Researcher: The surface this antibody Fv covers lies on an LSM domain-containing protein from Euryarchaeota.

Target sequence: MPAKRKYWDEFERNLGKLVEVHTFDGKVYRGFLSSYEEKHGNIYLERVKEKREIDGEERFEVVEGVGIAFRGHNVTRIIFLER

Starting Fv: VH: QVQLQESGPGLVKPSETLSLTCTVSGGSIRDNSLTVGWIRQPPGKGLEWIGSIDSDGRTNYNPSLKSRVTISVDTSKNQFSLKMNSMTAADTAVYYCARELLELDFQGGGRMDYFFDYWGQGTLVTVSS VL: QSALTQPPSVSGAPGQRVAISCTGSSANIGGGFAVHWYQQLPRTAPKLLIYGNSERPSGVPDRFSGSQSGTSASLVITGLQPEDEADYFCQSDDEDGNLRVFGTGTKVTVL

Modelled complex:
Amino acid sequence: MPAKRKYWDEFERNLGKLVEVHTFDGKVYRGFLSSYEEKHGNIYLERVKEKREIDGEERFEVVEGVGIAFRGHNVTRIIFLER
Amino acid sequence: QVQLQESGPGLVKPSETLSLTCTVSGGSIRDNSLTVGWIRQPPGKGLEWIGSIDSDGRTNYNPSLKSRVTISVDTSKNQFSLKMNSMTAADTAVYYCARELLELDFQGGGRMDYFFDYWGQGTLVTVSS
Amino acid sequence: QSALTQPPSVSGAPGQRVAISCTGSSANIGGGFAVHWYQQLPRTAPKLLIYGNSERPSGVPDRFSGSQSGTSASLVITGLQPEDEADYFCQSDDEDGNLRVFGTGTKVTVL
């Protein structure tokens, strides 16, 4: 149906833009959308930060490396912070 | 942090056209890929979505208002605009612009949900002869 | 497109629990679209309180919680405080996400 293609169009429009990804283990990440794969729902982010609790405060901390690949079955929610 | 402020005339005569602006500060519309919605609230009543526009100028309108509403963006002025023709007393309301975010729920088959996480202060528009 | 239905008002004493219902249809909440909640203090703009049925933005106390079942959603306030006296609106998307639909609003009174 057109609705499923409509939402992947949002991924295409938002390449290079900031997104927030929530995973089944309760973790929250922010990073810039570098690519995606519709067939398996895989999502690739660069310059990733992970939400952590530091001294009772929530902060986004840099995840070292070139980026993170998220497998679609591990993702619960995506928020387009730049759209 | 990006901030939104509505401005325009407080008083509009019946049958005239309302023109409002939403001025963005603390960041650029283009660099932040900012999407806003316009929402109005008659005094003492509920909220009504008017329409939304992204930084590329793509619009979505409430079908009940679409025939007389135009929403636009001017990235060089860092402003969004609302134009509403043929104003009547029923259009008296506080008009808000608010940042619109898109959420995708992968567990729900990828349904798209829109919500408004940051609102301007609003501007009262009264339609009176 | 009809608004989502909310009770016009609810009340409770400080420290008590109140619940606000938001009733939609198969075209919106019952179609799997999430419900979002806004708090509007007197003479102020609405403020996002809950998104995605149950997610709290940073800074919203955990005494506010949201849930959804069938064609309805609920906002629960526990430990009711005087500053919670406000109007509360639910919001969802109608048919394919082409219409943002707000609830009729609920005034919470703290006795």
């Amino acid at each position: 149906m057109p609705a499923k293609r409509k939402y992947w169009d949002e991924f295409e429009r938002n390449l290079g833009k900031l997104v927030e990804v929530h995973t089944f283990d309760g973790k929250v990440y922010r990073g810039f959308l570098s690519s995606y794969e519709e067939k398996h729902g895989n999502i690739y982010l660069e310059r990733v930060k992970e939400k952590r609790e530091i001294d009772g405060e929530e902060r986004f901390e840099v995840v070292e490396g070139v980026g993170i690949a998220f497998r679609g079955h591990n993702v619960t929610r995506i928020i387009f912070l730049e759209r | 942090q990006v901030q939104l402020q509505e401005s325009g005339p407080g008083l509009v005569k019946p049958s005239e056209t309302l023109s409002l602006t939403c001025t963005v500060s603390g960041g650029s519309i283009r660099d932040n890929s900012l999407t806003v919605g316009w929402i109005r609230q008659p005094p003492g009543k509920g909220l009504e979505w008017i329409g939304s526009i992204d930084s590329d100028g793509r619009t979505n309108y409430n079908p009940s208002l679409k025939s007389r509403v135009t929403i636009s963006v001017d990235t060089s002025k860092n402003q969004f605009s609302l134009k509403m023709n043929s104003m009547t007393a029923a259009d008296t309301a506080v008009y808000y612009c608010a940042r619109e975010l898109l959420e995708l729920d992968f567990q729900g088959g990828g349904r798209m949900d829109y919500f408004f996480d940051y609102w301007g202060q609003g501007t009262l528009v009264t339609v009176s002869s | 497109q009809s608004a989502l239905t909310q009770p016009p008002s609810v009340s409770g004493a400080p420290g008590q629990r109140v619940a606000i219902s938001c009733t939609g249809s198969s075209a919106n909440i019952g179609g799997g679209f999430a419900v979002h909640w806004y708090q509007q203090l007197p003479r102020t703009a609405p403020k996002l309180l809950i998104y995605g049925n149950s997610e709290r933005p940073s800074g919203v106390p955990d005494r506010f919680s949201g849930s959804q079942s069938g064609t309805s959603a609920s906002l629960v306030i526990t430990g009711l405080q005087p500053e919670d006296e406000a109007d509360y609106f639910c919001q969802s998307d109608d048919e394919d996400g082409n219409l943002r639909v707000f609830g009729t609003g609920t005034k919470v009174t703290v006795l």

What does that surface look like?

Modeller: It spans a helix near the target's N-terminus and the strand and tail at its C-terminus. CDR-H3 pairs backbone to backbone with T76, I78 and F80 and reaches Y7 on the helix, while CDR-H1 meets the terminal R83. Binder residues carry HC or LC, for heavy or light chain, and are numbered sequentially along each chain; unprefixed residues are the target's. Every structure and binding effect here is computed, not measured.

Researcher: Does HC L101G, in CDR-H3, bind better or worse than the start?

Modeller: Far worse, by prediction. The leucine rests on I79 and L81, and with glycine no reliable pose emerges. Losing that cover and loosening the backbone could both contribute.

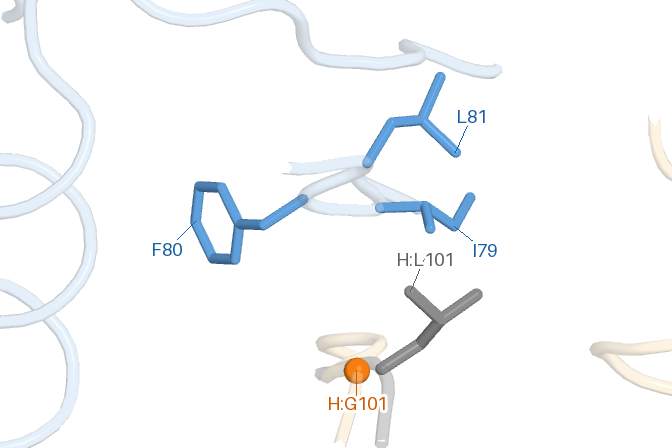
HC L101G beside target I79, F80 and L81, with the old side chain gray, the new one orange and target residues blue. These views use one predicted model apiece and draw its polar contacts as dashes; the text counts only contacts that most of the models share.

Researcher: How would you classify HC T35I, in CDR-H1?

Modeller: As strongly affinity-reducing in the model. Threonine touches R83, while isoleucine leaves the complex without a dependable pose. The larger side chain may crowd the target's tail.

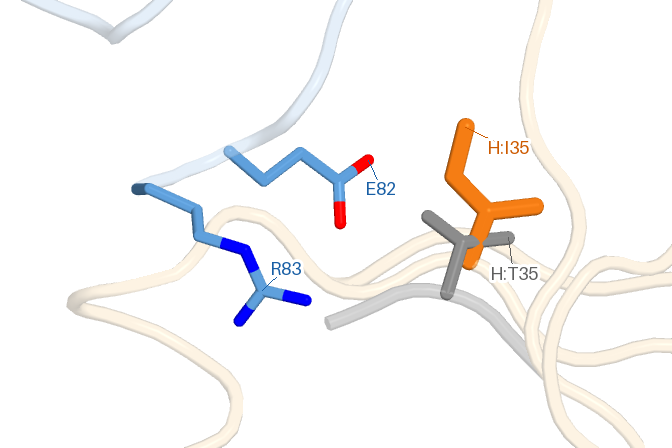
HC T35I near target E82 and R83.

Researcher: What happens to predicted affinity with HC L102F, in CDR-H3?

Modeller: It falls sharply. Leucine sits among E10, F80 and R83, its backbone hydrogen-bonded to F80. The phenylalanine variant cannot be placed with confidence, perhaps because the ring does not fit there.

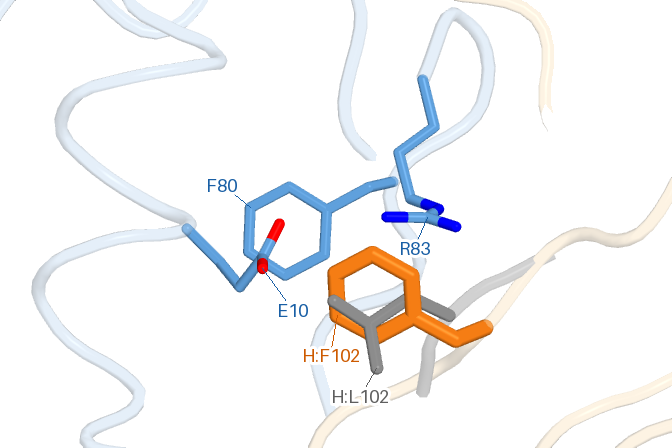
HC L102F with target E10, F80 and R83.

Researcher: Is HC S33T, in CDR-H1, worth ordering?

Modeller: Predicted binding is about the same, so serine stays. Both residues touch K17, E82 and R83 and share a backbone hydrogen bond with R83. An extra methyl seems tolerated.

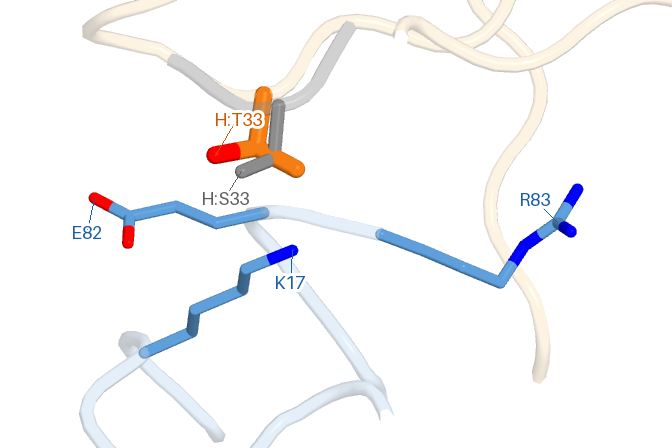
HC S33T with target K17, E82 and R83.

Researcher: Which class does HC T35A fall into?

Modeller: Affinity-enhancing, as computed, and it becomes the working design. Alanine still touches R83, which gains packing from HC D54 and a hydrogen bond from the HC E100 backbone, although HC E103 leaves I79. A smaller residue probably lets the arginine settle in.

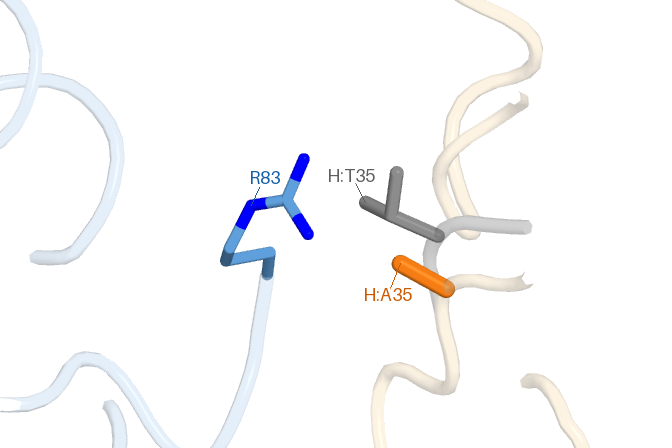
HC T35A next to target R83.

Researcher: On that design, how does affinity respond to HC L101F?

Modeller: Predicted affinity holds steady, and leucine stays. The ring covers I79 and L81 just as leucine does, so the added bulk apparently offers nothing.

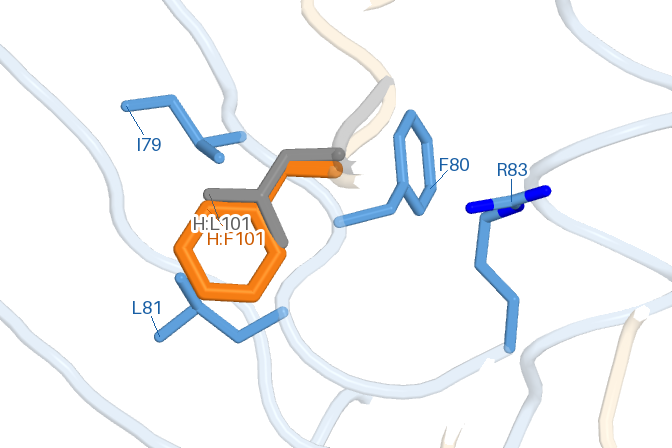
HC L101F with target I79, F80, L81 and R83.

Researcher: Does HC L101R bind better or worse?

Modeller: Neither, in the prediction, so it is not kept. Arginine trades the packing on I79 and L81 for a hydrogen bond to the L81 backbone, and HC A35 and HC D54 slip off R83. The position seems to need a substantial side chain, though not necessarily a hydrophobic one.

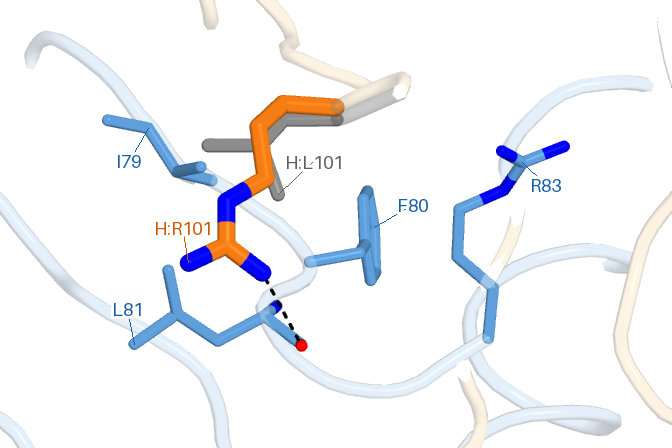
HC L101R with target I79, F80, L81 and R83.

Researcher: How do you classify HC A35E?

Modeller: As affinity-reducing in the model. Glutamate replaces simple packing with a salt bridge to R83, but that arginine loses its backbone bond with HC S33 and its contact with HC D54. Room appears to matter more here than charge pairing.

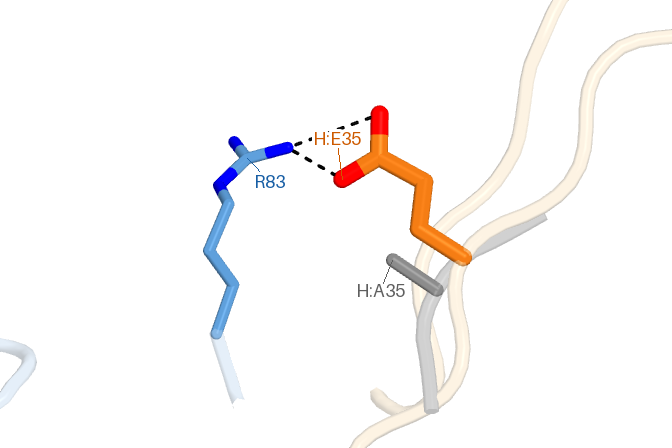
HC A35E beside target R83.

Researcher: Describe the effect of HC E103L, in CDR-H3.

Modeller: Predicted affinity rises, and the substitution joins the working design. Glutamate forms a salt bridge with R77; leucine gives that up but lies against both R77 and I79. Elsewhere HC D56 pairs with K17, and HC F106 packs against T76. Nonpolar cover of the strand plausibly outweighs the lost charge pair.

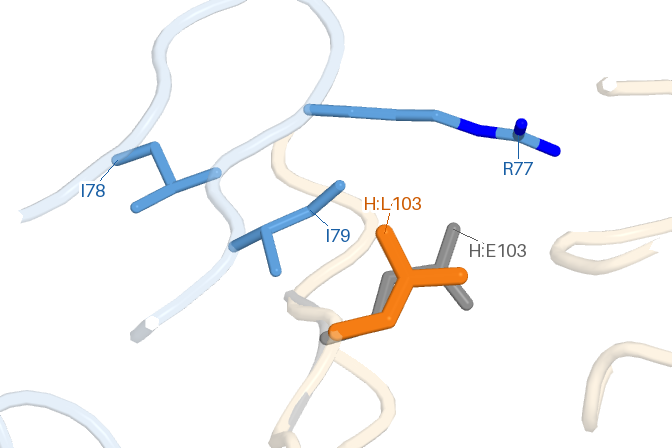
HC E103L with target R77, I78 and I79.

Researcher: Would HC S33F bind better or worse than that?

Modeller: Worse, by prediction. Phenylalanine keeps serine's contacts with K17, E82 and R83, but CDR-H2 suffers: HC D54 and HC S55 lose their hold on R83, and HC D56 loses K17. The ring may displace that neighbouring loop.

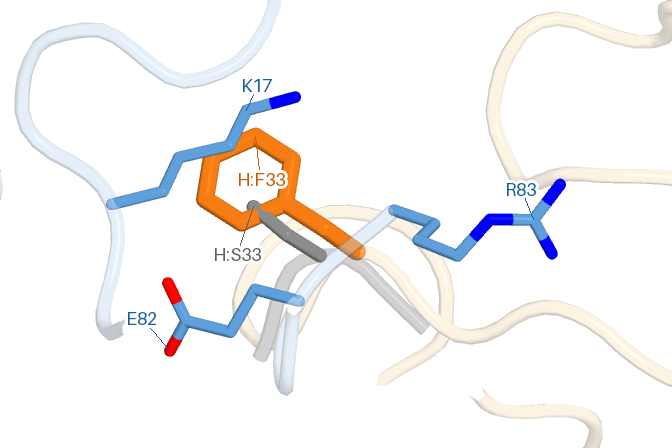
HC S33F with target K17, E82 and R83.

Researcher: How does LC G52E, in CDR-L2, classify?

Modeller: It is predicted to be strongly affinity-reducing. Glycine's backbone hydrogen bond to R77 gives way to packing and a salt bridge with the same residue, and HC Q107 leaves T76. Those changes hardly explain so large a drop; the loop may depend on glycine's small size or backbone freedom.

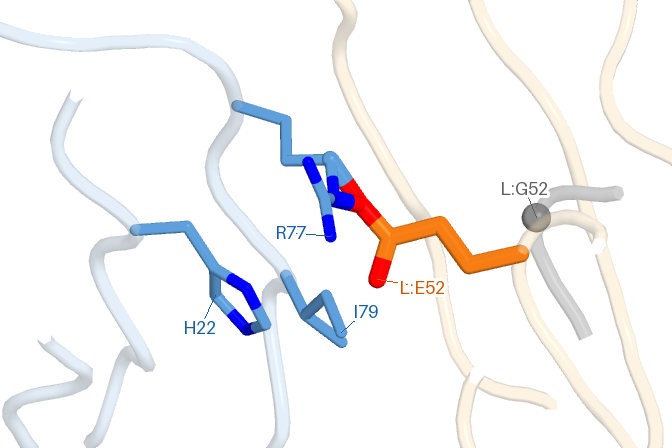
LC G52E with target H22, R77 and I79.

Researcher: What does HC Y114N, in CDR-H3, do to affinity?

Modeller: Predicted affinity falls. Tyrosine lies against R83, whereas asparagine hydrogen-bonds to it. The backbone bonds from HC S55 and HC E100 to R83 disappear, as does the HC D56 bridge to K17. The ring probably holds the arginine in position for its other partners.

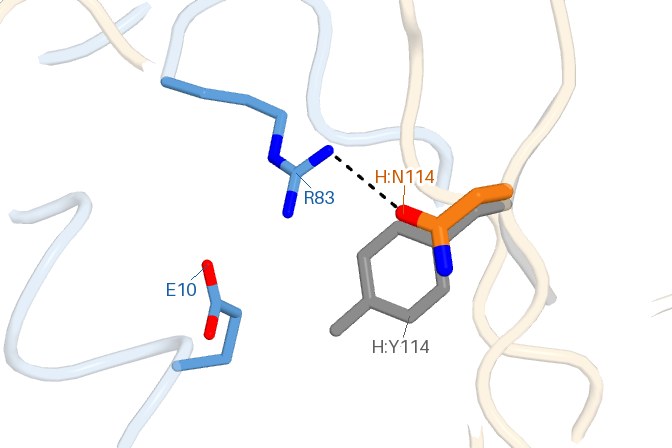
HC Y114N with target E10 and R83.

Researcher: With HC L103 in place, is HC A35E better or worse?

Modeller: Far worse, as modelled. Glutamate again bridges to R83 where alanine packs, but the pose shifts: HC S33 loses K17, E82 and its R83 backbone bond, and meets R13 instead. This also suggests there is little room at HC position 35.

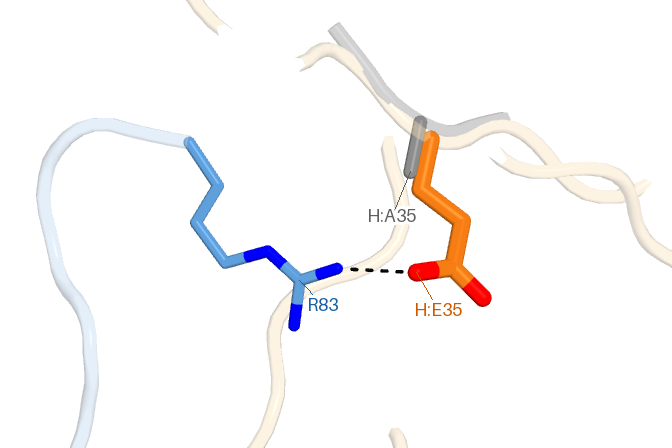
HC A35E near target R83, with the old binder laid onto the new pose.

Researcher: Which class is HC L102I?

Modeller: Affinity-reducing, by prediction. Isoleucine keeps leucine's contacts with E10, F80 and R83, yet HC S55 and HC Y114 release R83 and HC D56 releases K17. Together with the phenylalanine step, this points to a site that is particular about shape.

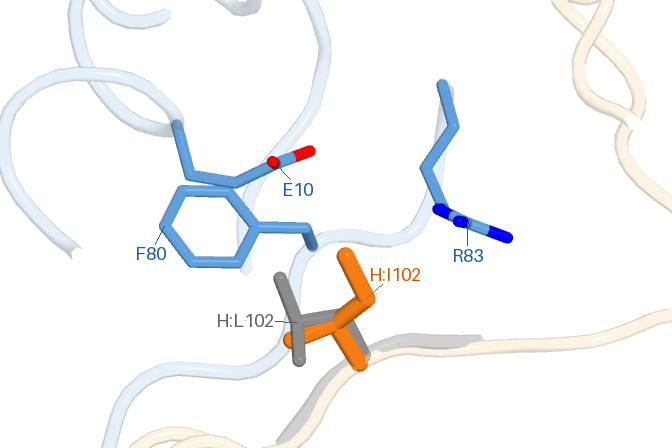
HC L102I with target E10, F80 and R83.

Researcher: And how does affinity change with HC L104I, in CDR-H3?

Modeller: Predicted affinity rises, and isoleucine enters the working design. It keeps Y7, F80 and the backbone bond with I78, but packs on I78 in place of F11, while HC F106 gains R77. Beta-branched residues favor extended backbones, which may help this stretch pair with the target strand.

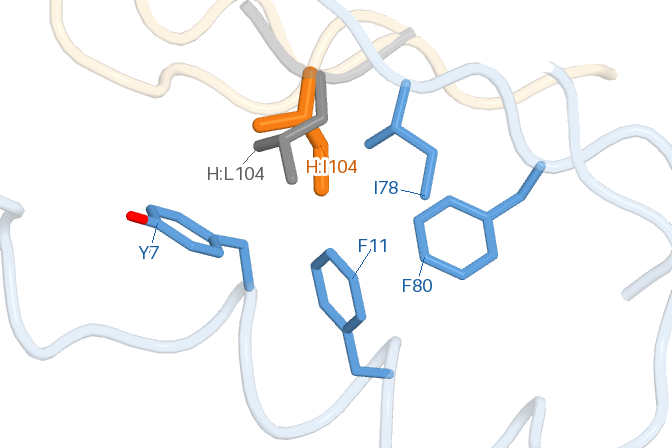
HC L104I with target Y7, F11, I78 and F80.

Researcher: Should I expect better or worse binding from HC G110V, in CDR-H3?

Modeller: Expect worse. Glycine only grazes Y7; valine packs against it, but HC Q107 comes away from F24. The loop may need glycine's flexibility to turn here.

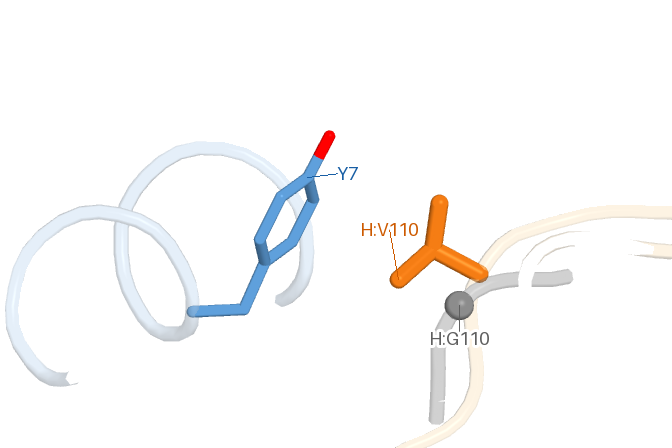
HC G110V beside target Y7.

Researcher: How would you classify HC F115V, in CDR-H3?

Modeller: As neutral in the prediction, so phenylalanine stays. It just brushes I79, and valine makes no consistent target contact, so there seems to be little to lose.

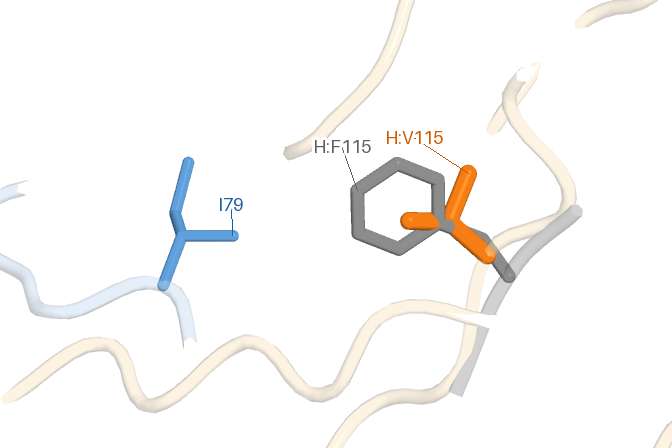
HC F115V near target I79.

Researcher: Which design comes out best overall?

Modeller: The one carrying HC T35A, HC E103L and HC L104I. It is predicted to bind far better than the start, with a confidently modelled interface.

Final Fv: VH: QVQLQESGPGLVKPSETLSLTCTVSGGSIRDNSLAVGWIRQPPGKGLEWIGSIDSDGRTNYNPSLKSRVTISVDTSKNQFSLKMNSMTAADTAVYYCARELLLIDFQGGGRMDYFFDYWGQGTLVTVSS VL: QSALTQPPSVSGAPGQRVAISCTGSSANIGGGFAVHWYQQLPRTAPKLLIYGNSERPSGVPDRFSGSQSGTSASLVITGLQPEDEADYFCQSDDEDGNLRVFGTGTKVTVL

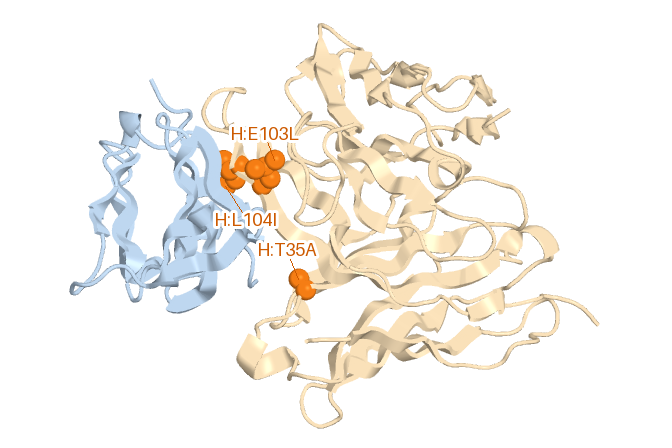
The whole final complex, with the target pale blue, the binder pale orange and side chains that differ from the start as orange spheres.

Researcher: So what does this target want from a binder?

Modeller: The predictions favor a CDR-H3 that pairs with the T76 to F80 strand and covers it with well-fitted nonpolar side chains: leucine at HC 102 and HC 103, isoleucine at HC 104, and HC F106 against Y7. HC 101 accepts leucine, phenylalanine or arginine, but not glycine.

They also favor an uncrowded site for R83, with alanine at HC 35, serine or threonine at HC 33, and the HC Y114 ring alongside. That leaves HC E100 and CDR-H2 free to engage the arginine.

Avoid bulk at HC 33 and HC 35, and keep the glycines at LC 52 and HC 110. Be wary of adding an acid just because an arginine is near: glutamate at HC 35 or LC 52 makes its salt bridge and still lowers predicted binding.